User: The target is 26S proteasome non-ATPase regulatory subunit 9-like, from Protostomia.

Target sequence: MPWTPGKTKMAAAMESKTKIQEVKELMAKKDGIESEIKELSDLLQSQGGVGMDGPLIDEELYPRSDIDIYSVRHARHRIICLQNDHKELMKEIEEGLYQVHAAAKGEHAESMEIEPVCPGRVTTFAYVDLVDEGSPAQAAGLEKCDELVEFGSVTAQNFVNLQNIATIVQHSVGKPIKITVLRKEEMVKLTLTPNTWSGRGFLGCKIVPGEKVSMPER

Starting nanobody, numbered sequentially: DVQLVESGGGSVQAGGSLRLSCAASGKTFEINVMGWFRQAPGKEREGVAAGYTGGDSTYYADSVKGRFTVSLDNAENTVYLQMNSLKPEDTALYYCAAASDLYVRPLDPGDYDYWGQGTQVTVSS

This is the structural model for those sequences.
Amino acid sequence: MPWTPGKTKMAAAMESKTKIQEVKELMAKKDGIESEIKELSDLLQSQGGVGMDGPLIDEELYPRSDIDIYSVRHARHRIICLQNDHKELMKEIEEGLYQVHAAAKGEHAESMEIEPVCPGRVTTFAYVDLVDEGSPAQAAGLEKCDELVEFGSVTAQNFVNLQNIATIVQHSVGKPIKITVLRKEEMVKLTLTPNTWSGRGFLGCKIVPGEKVSMPER
Amino acid sequence: DVQLVESGGGSVQAGGSLRLSCAASGKTFEINVMGWFRQAPGKEREGVAAGYTGGDSTYYADSVKGRFTVSLDNAENTVYLQMNSLKPEDTALYYCAAASDLYVRPLDPGDYDYWGQGTQVTVSS
Repeated sequence: MPWTPGKTKMAAAMESKTKIQEVKELMAKKDGIESEIKELSDLLQSQGGVGMDGPLIDEELYPRSDIDIYSVRHARHRIICLQNDHKELMKEIEEGLYQVHAAAKGEHAESMEIEPVCPGRVTTFAYVDLVDEGSPAQAAGLEKCDELVEFGSVTAQNFVNLQNIATIVQHSVGKPIKITVLRKEEMVKLTLTPNTWSGRGFLGCKIVPGEKVSMPER
Repeated sequence: DVQLVESGGGSVQAGGSLRLSCAASGKTFEINVMGWFRQAPGKEREGVAAGYTGGDSTYYADSVKGRFTVSLDNAENTVYLQMNSLKPEDTALYYCAAASDLYVRPLDPGDYDYWGQGTQVTVSS
């Protein structure tokens, strides 16, 4: 039979190339994340150097007129989530490089561009800052950095503050609430049943409003 | 910032009643939970009663259930504590507190962002 040993060597070479290609794809994603963080950081710099922590309200509790507050809050939120993605991605790259070095001689990592994902037309109004283990939110499949699109009857069109969510949650204890989130540019539909549990609140997640500047009620 | 001002404290004989009030001002639209706490001399601050501004949920320490009632008037940005059947053990400095987060244990003082100066309640036998 004329070809048995050659096919075995070819299969091994293809597996090695697949591992290298996988690491290169991860590094391309890393470079894309870093580029987007830089663009958003430049945006924050162009907004009076406000950065990640500068105030958005003047001393008289009015919105600052020298910055685009919506753009600043959006950029801050996006940077935080990109930084978290970057940390997870760096762990994956480190593991892949270790495996390549363990299986073969040296590996050369190259920078690659990540193709941007087209934005949807949905409008978000809040995001999930954390999810406690064992919580109703975790059981529903909510994850850190999920952006709320719908929370029961609440959407960006009628969201004013966290009381809108609090009211729905309190009237729905033990009952399912339909939630839609934007996660890594994809719409995810979830069902969450608020309930008492061993931790904080009825959800066990921290929800942060989507960068609205609040003014005193008359 | 949110400012909280308590009133209604005083001295009363055991079995009597008092009504505490706490008026909130400032960024009151950010408040989602309001509560009453108390601290007797030499003791740690403890939760007494609390309520959510966005609904009807209320919470009480076991020692005050059935005797105290917390209520909120969102139109006046005011929380009340009706204290009935008062006991000498209820003697303490009573604090109003508010939290802007939904991620709160209502009777845990560590979860509250804003605090009043307190009002003294003294119950004599």

Model: All structures here are predicted, and the binding outcomes are computed from them rather than measured.

User: For the first trial, does D56P push the binder's affinity up or down?

Model: Up, by prediction, so this variant becomes the reference, the design that further substitutions build on. In CDR2, aspartate and proline both only graze target Q170, but binder Y59 now rests against target F202. Proline may help indirectly by restricting the loop's shape.

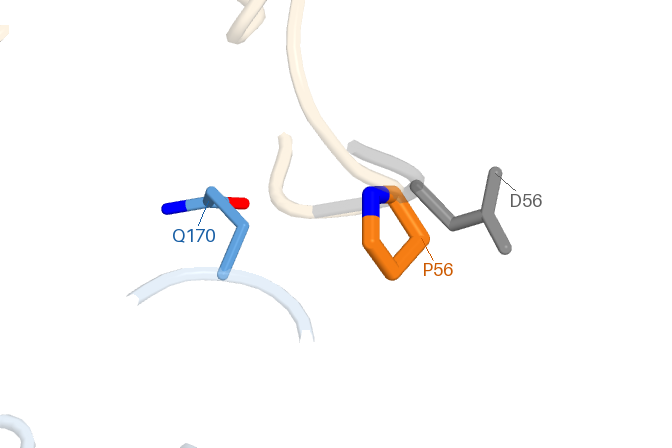
D56P beside target Q170, with the old side chain gray, the new one orange and target residues blue. Only one of the repeated predictions is pictured each time, with dashes for its possible hydrogen bonds; the text follows the consensus of the predictions, so the two can differ.

User: In what direction, if any, would L102I move binding?

Model: Sharply downward in the predictions, so the reference stays. L102 in CDR3 lies against target helix residues I165 and A166, whereas the isoleucine variant cannot be placed reliably. Branching next to the backbone may fit this hydrophobic patch poorly.

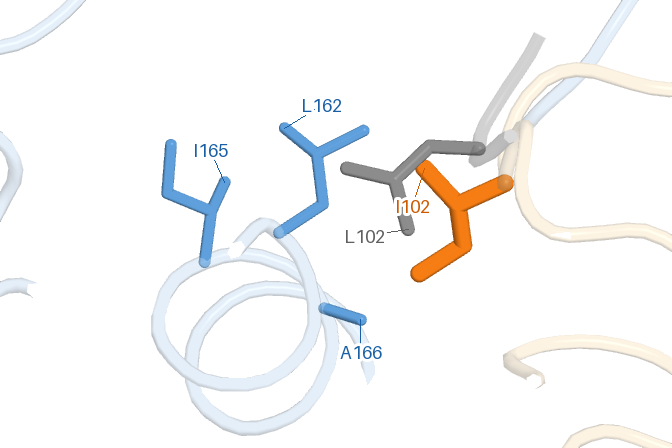
L102I overlaid on the reference pose, with target L162, I165 and A166.

User: Does G54T+G55S gain or lose affinity compared with the reference?

Model: It loses predicted affinity and is dropped. Both CDR2 glycines only skim the target. T54 now meets target Q163, A166 and T167, and S55 hydrogen-bonds to Q170. However, the pose shifts, and binder S57 loses its hydrogen bonds to Q170 and its contact with F202, which may outweigh the additions.

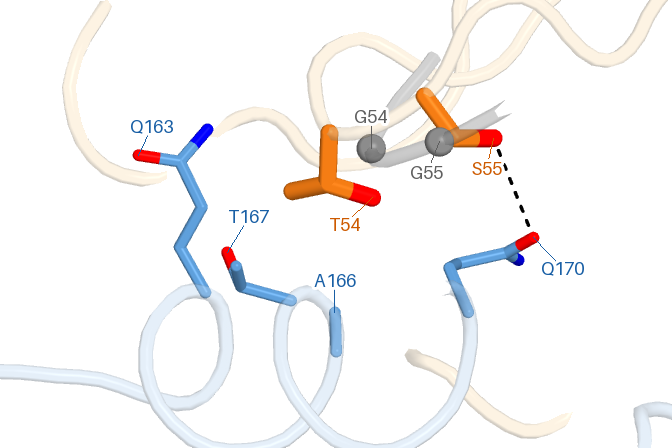
G54T+G55S with target Q163, A166, T167 and Q170.

User: I'd welcome your opinion on whether Y52F+S57D pushes affinity up or down.

Model: Far down, as modelled, so neither is kept. In CDR2, Y52 and S57 both contact target Q170 and F202. The variant sits differently, with F52 against target Q163 and Q170, and D57 hydrogen-bonded to T167. This trial cannot separate the lost tyrosine hydroxyl from the added charge.

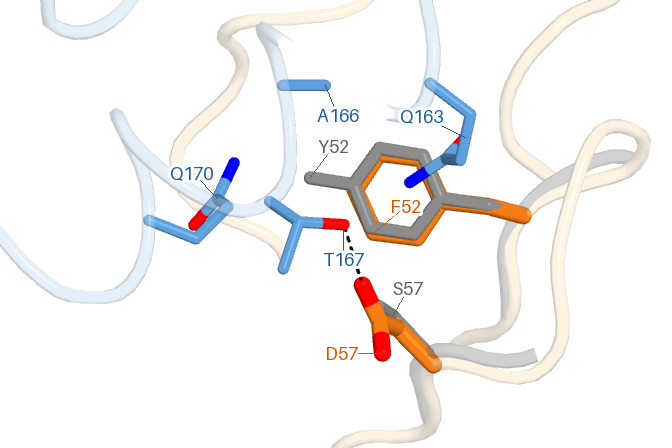
Y52F+S57D with target Q163, A166, T167 and Q170, the old binder overlaid on the new pose.

User: Which way, if any, would F29W+N32L move binding?

Model: Upward, the predictions say, and both join the reference. In CDR1, F29's backbone hydrogen bond to target Q163 gives way to glancing contact between W29 and target N161 and Q163. L32 keeps the asparagine's contact with Q163 and also reaches target L162. That hydrophobic pairing could explain the gain, though neither substitution is tested alone.

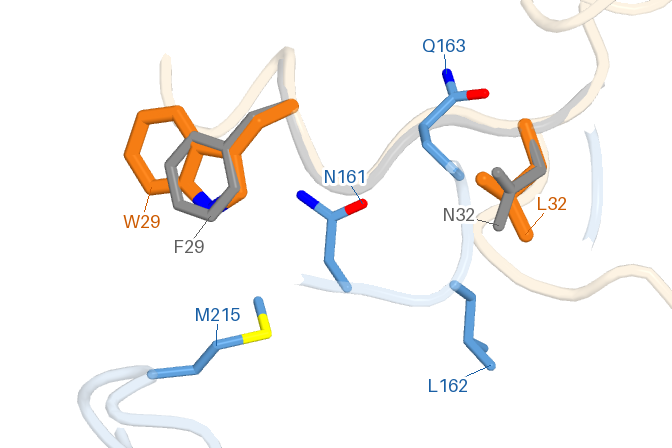
F29W+N32L with target N161, L162, Q163 and M215, the old binder overlaid on the new pose.

User: Explain whether Y103E gains or loses affinity.

Model: It loses a great deal of predicted affinity, so tyrosine stays. Y103 in CDR3 nestles among target L130, D132, R200, G204, C205 and K206, hydrogen-bonding to D132. The variant has no dependable pose. Glutamate probably cannot replace the ring's broad surface, and D132 may repel it.

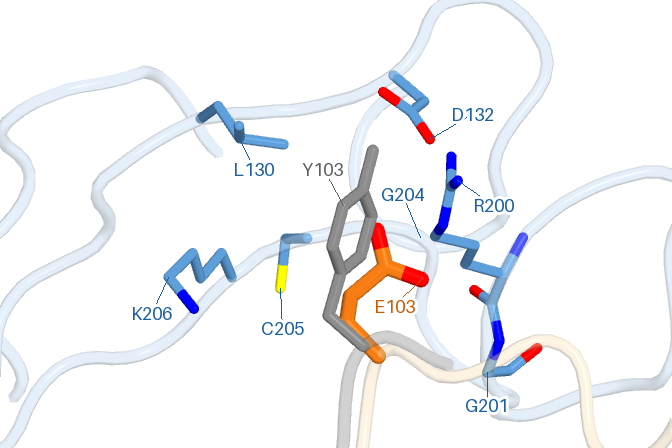
Y103E overlaid on the reference pose, with target residues including L130, D132, R200 and K206.

User: Does G55Y+L102F send affinity up or down?

Model: Steeply down, by prediction, leaving the reference unchanged. G55 brushes target Q170 and H171, while L102 sits on I165 and A166. With both enlarged, no trustworthy pose emerges, so contacts cannot show which is responsible.

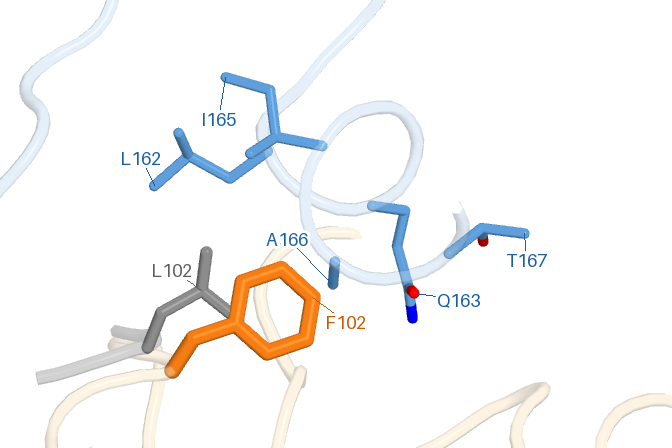
L102F from the paired variant, overlaid on the reference pose near target L162, I165 and A166.

User: In what direction would P56G+S57D move binding?

Model: Strongly downward in the modelling, and the pair is discarded. In the current reference, P56 leans on target Q170, while S57 hydrogen-bonds to it and touches F202. The variant's placement is uncertain. A looser loop and a new charge could each disturb that arrangement.

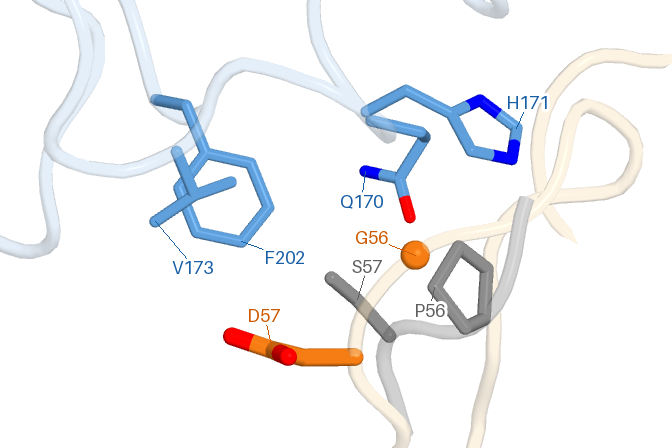
P56G+S57D overlaid on the reference pose, with target Q170, H171, V173 and F202.

User: Would E30I+G54A gain or lose affinity?

Model: It gains predicted affinity and becomes the reference. Position 30 in CDR1 makes no consistent target contact as either residue. G54's backbone hydrogen bond to target T167 is replaced by A54 fitting against A166 and T167. The methyl group plausibly fills a small space beside the helix, although E30I may contribute indirectly.

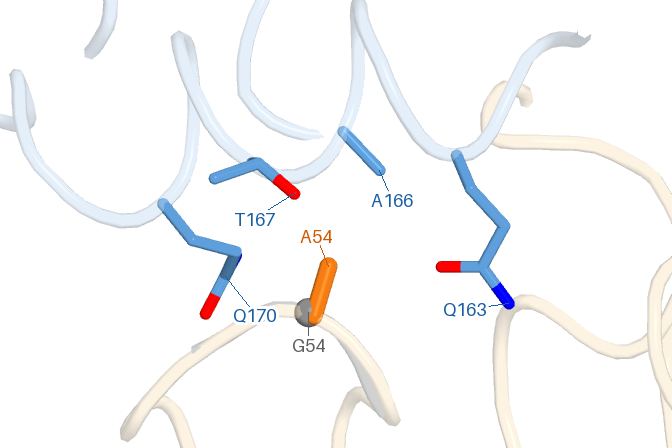
G54A with target Q163, A166, T167 and Q170, the old binder overlaid on the new pose.

User: What is your view of P56K+Y103R: affinity up or down?

Model: Down by a wide computed margin, so the reference stands. The pair removes the proline against target Q170 and the tyrosine bonded to D132, and no reliable pose results. Arginine near target R200 and K206 may be repelled, but the lysine could also matter.

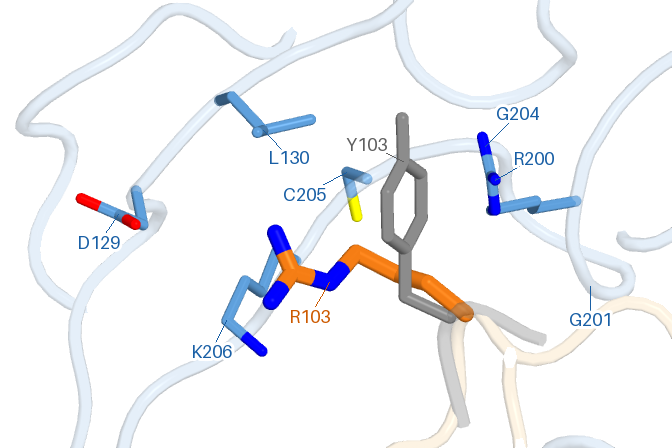
Y103R overlaid on the reference pose, with target residues including D129, L130, R200 and K206.

User: Where, if anywhere, would G55H+P56L move binding?

Model: Far downward, as predicted, and neither carries forward. H55 presses on target Q170, which glycine only grazes, but L56 loses proline's contact there. Binder S57 also gives up its backbone hydrogen bond to Q170 and its contact with F202, suggesting a distorted CDR2 turn.

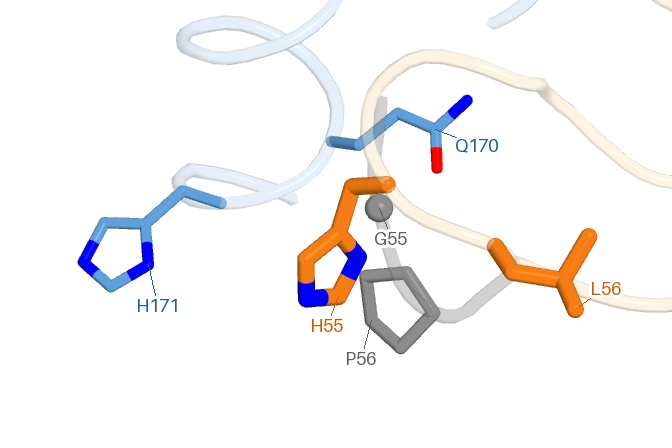
G55H+P56L with target Q170 and H171.

User: Does S57D alone gain or lose affinity against the reference?

Model: It loses modelled affinity, so serine stays. Aspartate still touches target F202 but lacks serine's backbone and side-chain hydrogen bonds to Q170, the likely cause. The earlier pairs containing S57D fall further, hinting that their other substitutions also cost something, though the references differ.

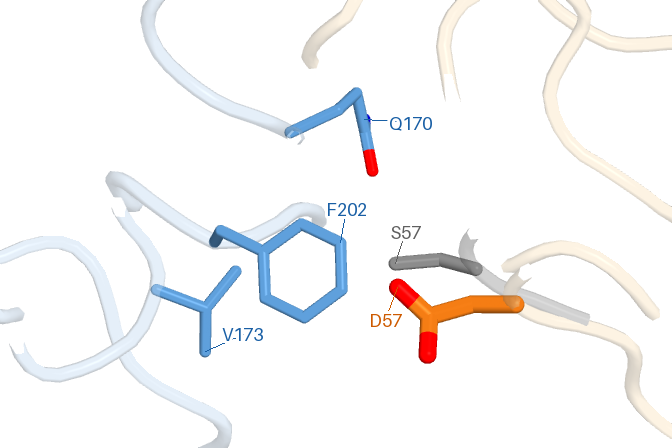
S57D with target Q170, V173 and F202.

User: Would you expect A54Y+G55N to push affinity up or down?

Model: Down, and heavily, in the predictions, so it is set aside. Y54 keeps alanine's contact with target A166 but trades T167 for Q170, while N55 meets F202 instead of skimming Q170 and H171. The pose shifts, and binder D108 gains a salt bridge to target R200. Meanwhile, binder I31 and T53 lose their hydrogen bonds to Q163, and Y52 leaves Q170. The added bulk may displace the loops.

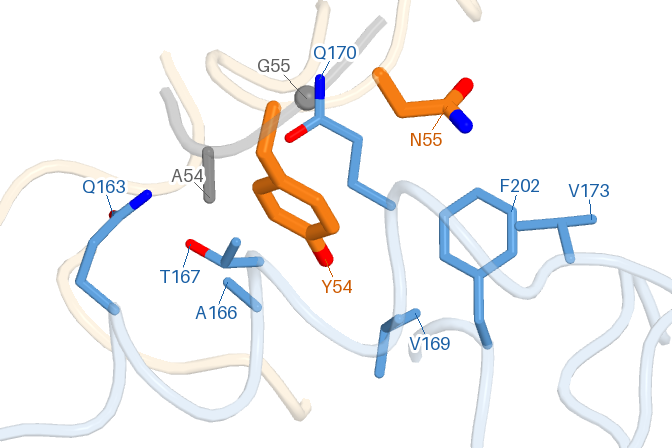
A54Y+G55N with target residues including A166, T167, Q170 and F202.

User: In what direction, if any, would L102F alone move binding?

Model: No clear direction; predicted binding stays about level, and the reference keeps leucine. Phenylalanine retains target I165 and A166 and adds L162, without evident benefit. This points to G55Y as the likelier problem in the earlier pair.

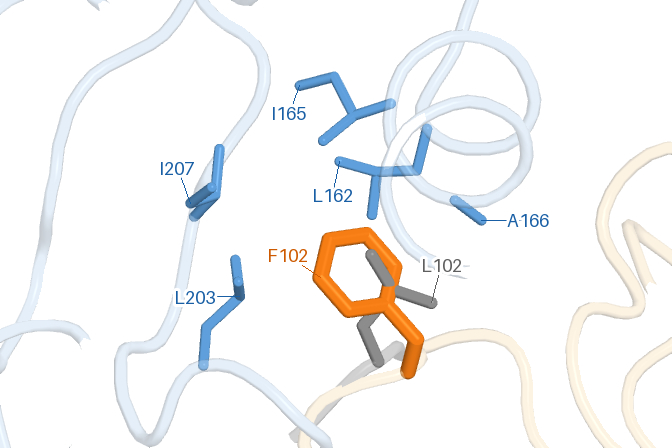
L102F with target L162, I165, A166, L203 and I207.

User: Which design is best overall, and what does this target want from a binder?

Model: The best carries F29W+E30I+N32L+G54A+D56P. It is predicted to bind far better than the starting nanobody, with a confidently modelled interface.

Final sequence: DVQLVESGGGSVQAGGSLRLSCAASGKTWIILVMGWFRQAPGKEREGVAAGYTAGPSTYYADSVKGRFTVSLDNAENTVYLQMNSLKPEDTALYYCAAASDLYVRPLDPGDYDYWGQGTQVTVSS

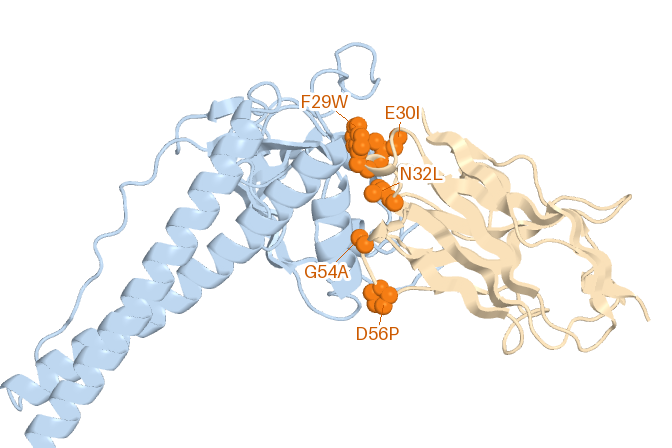
The final complex, with the target pale blue, the binder pale orange and the substituted side chains as orange spheres.

In CDR3, the predictions favor tyrosine at 103, for its broad packing and hydrogen bond to target D132, and leucine or phenylalanine at 102, against I165 and A166. Binder D101 and D111 form salt bridges with target K206 and R200 respectively, though no trial varies them.

Along the target helix, they favor Y52, proline at 56 and a hydrogen-bonding serine at 57, all around Q170. Hydrophobic L32 and compact A54 also appear suitable, although, like Y52, they are tested only in pairs.

They disfavor isoleucine at 102, charged residues at 103 and aspartate at 57. Glycine looks safest at 55, since every pair replacing it fares worse. New CDR2 contacts bring no predicted benefit here when they displace existing hydrogen bonds to target Q163 or Q170.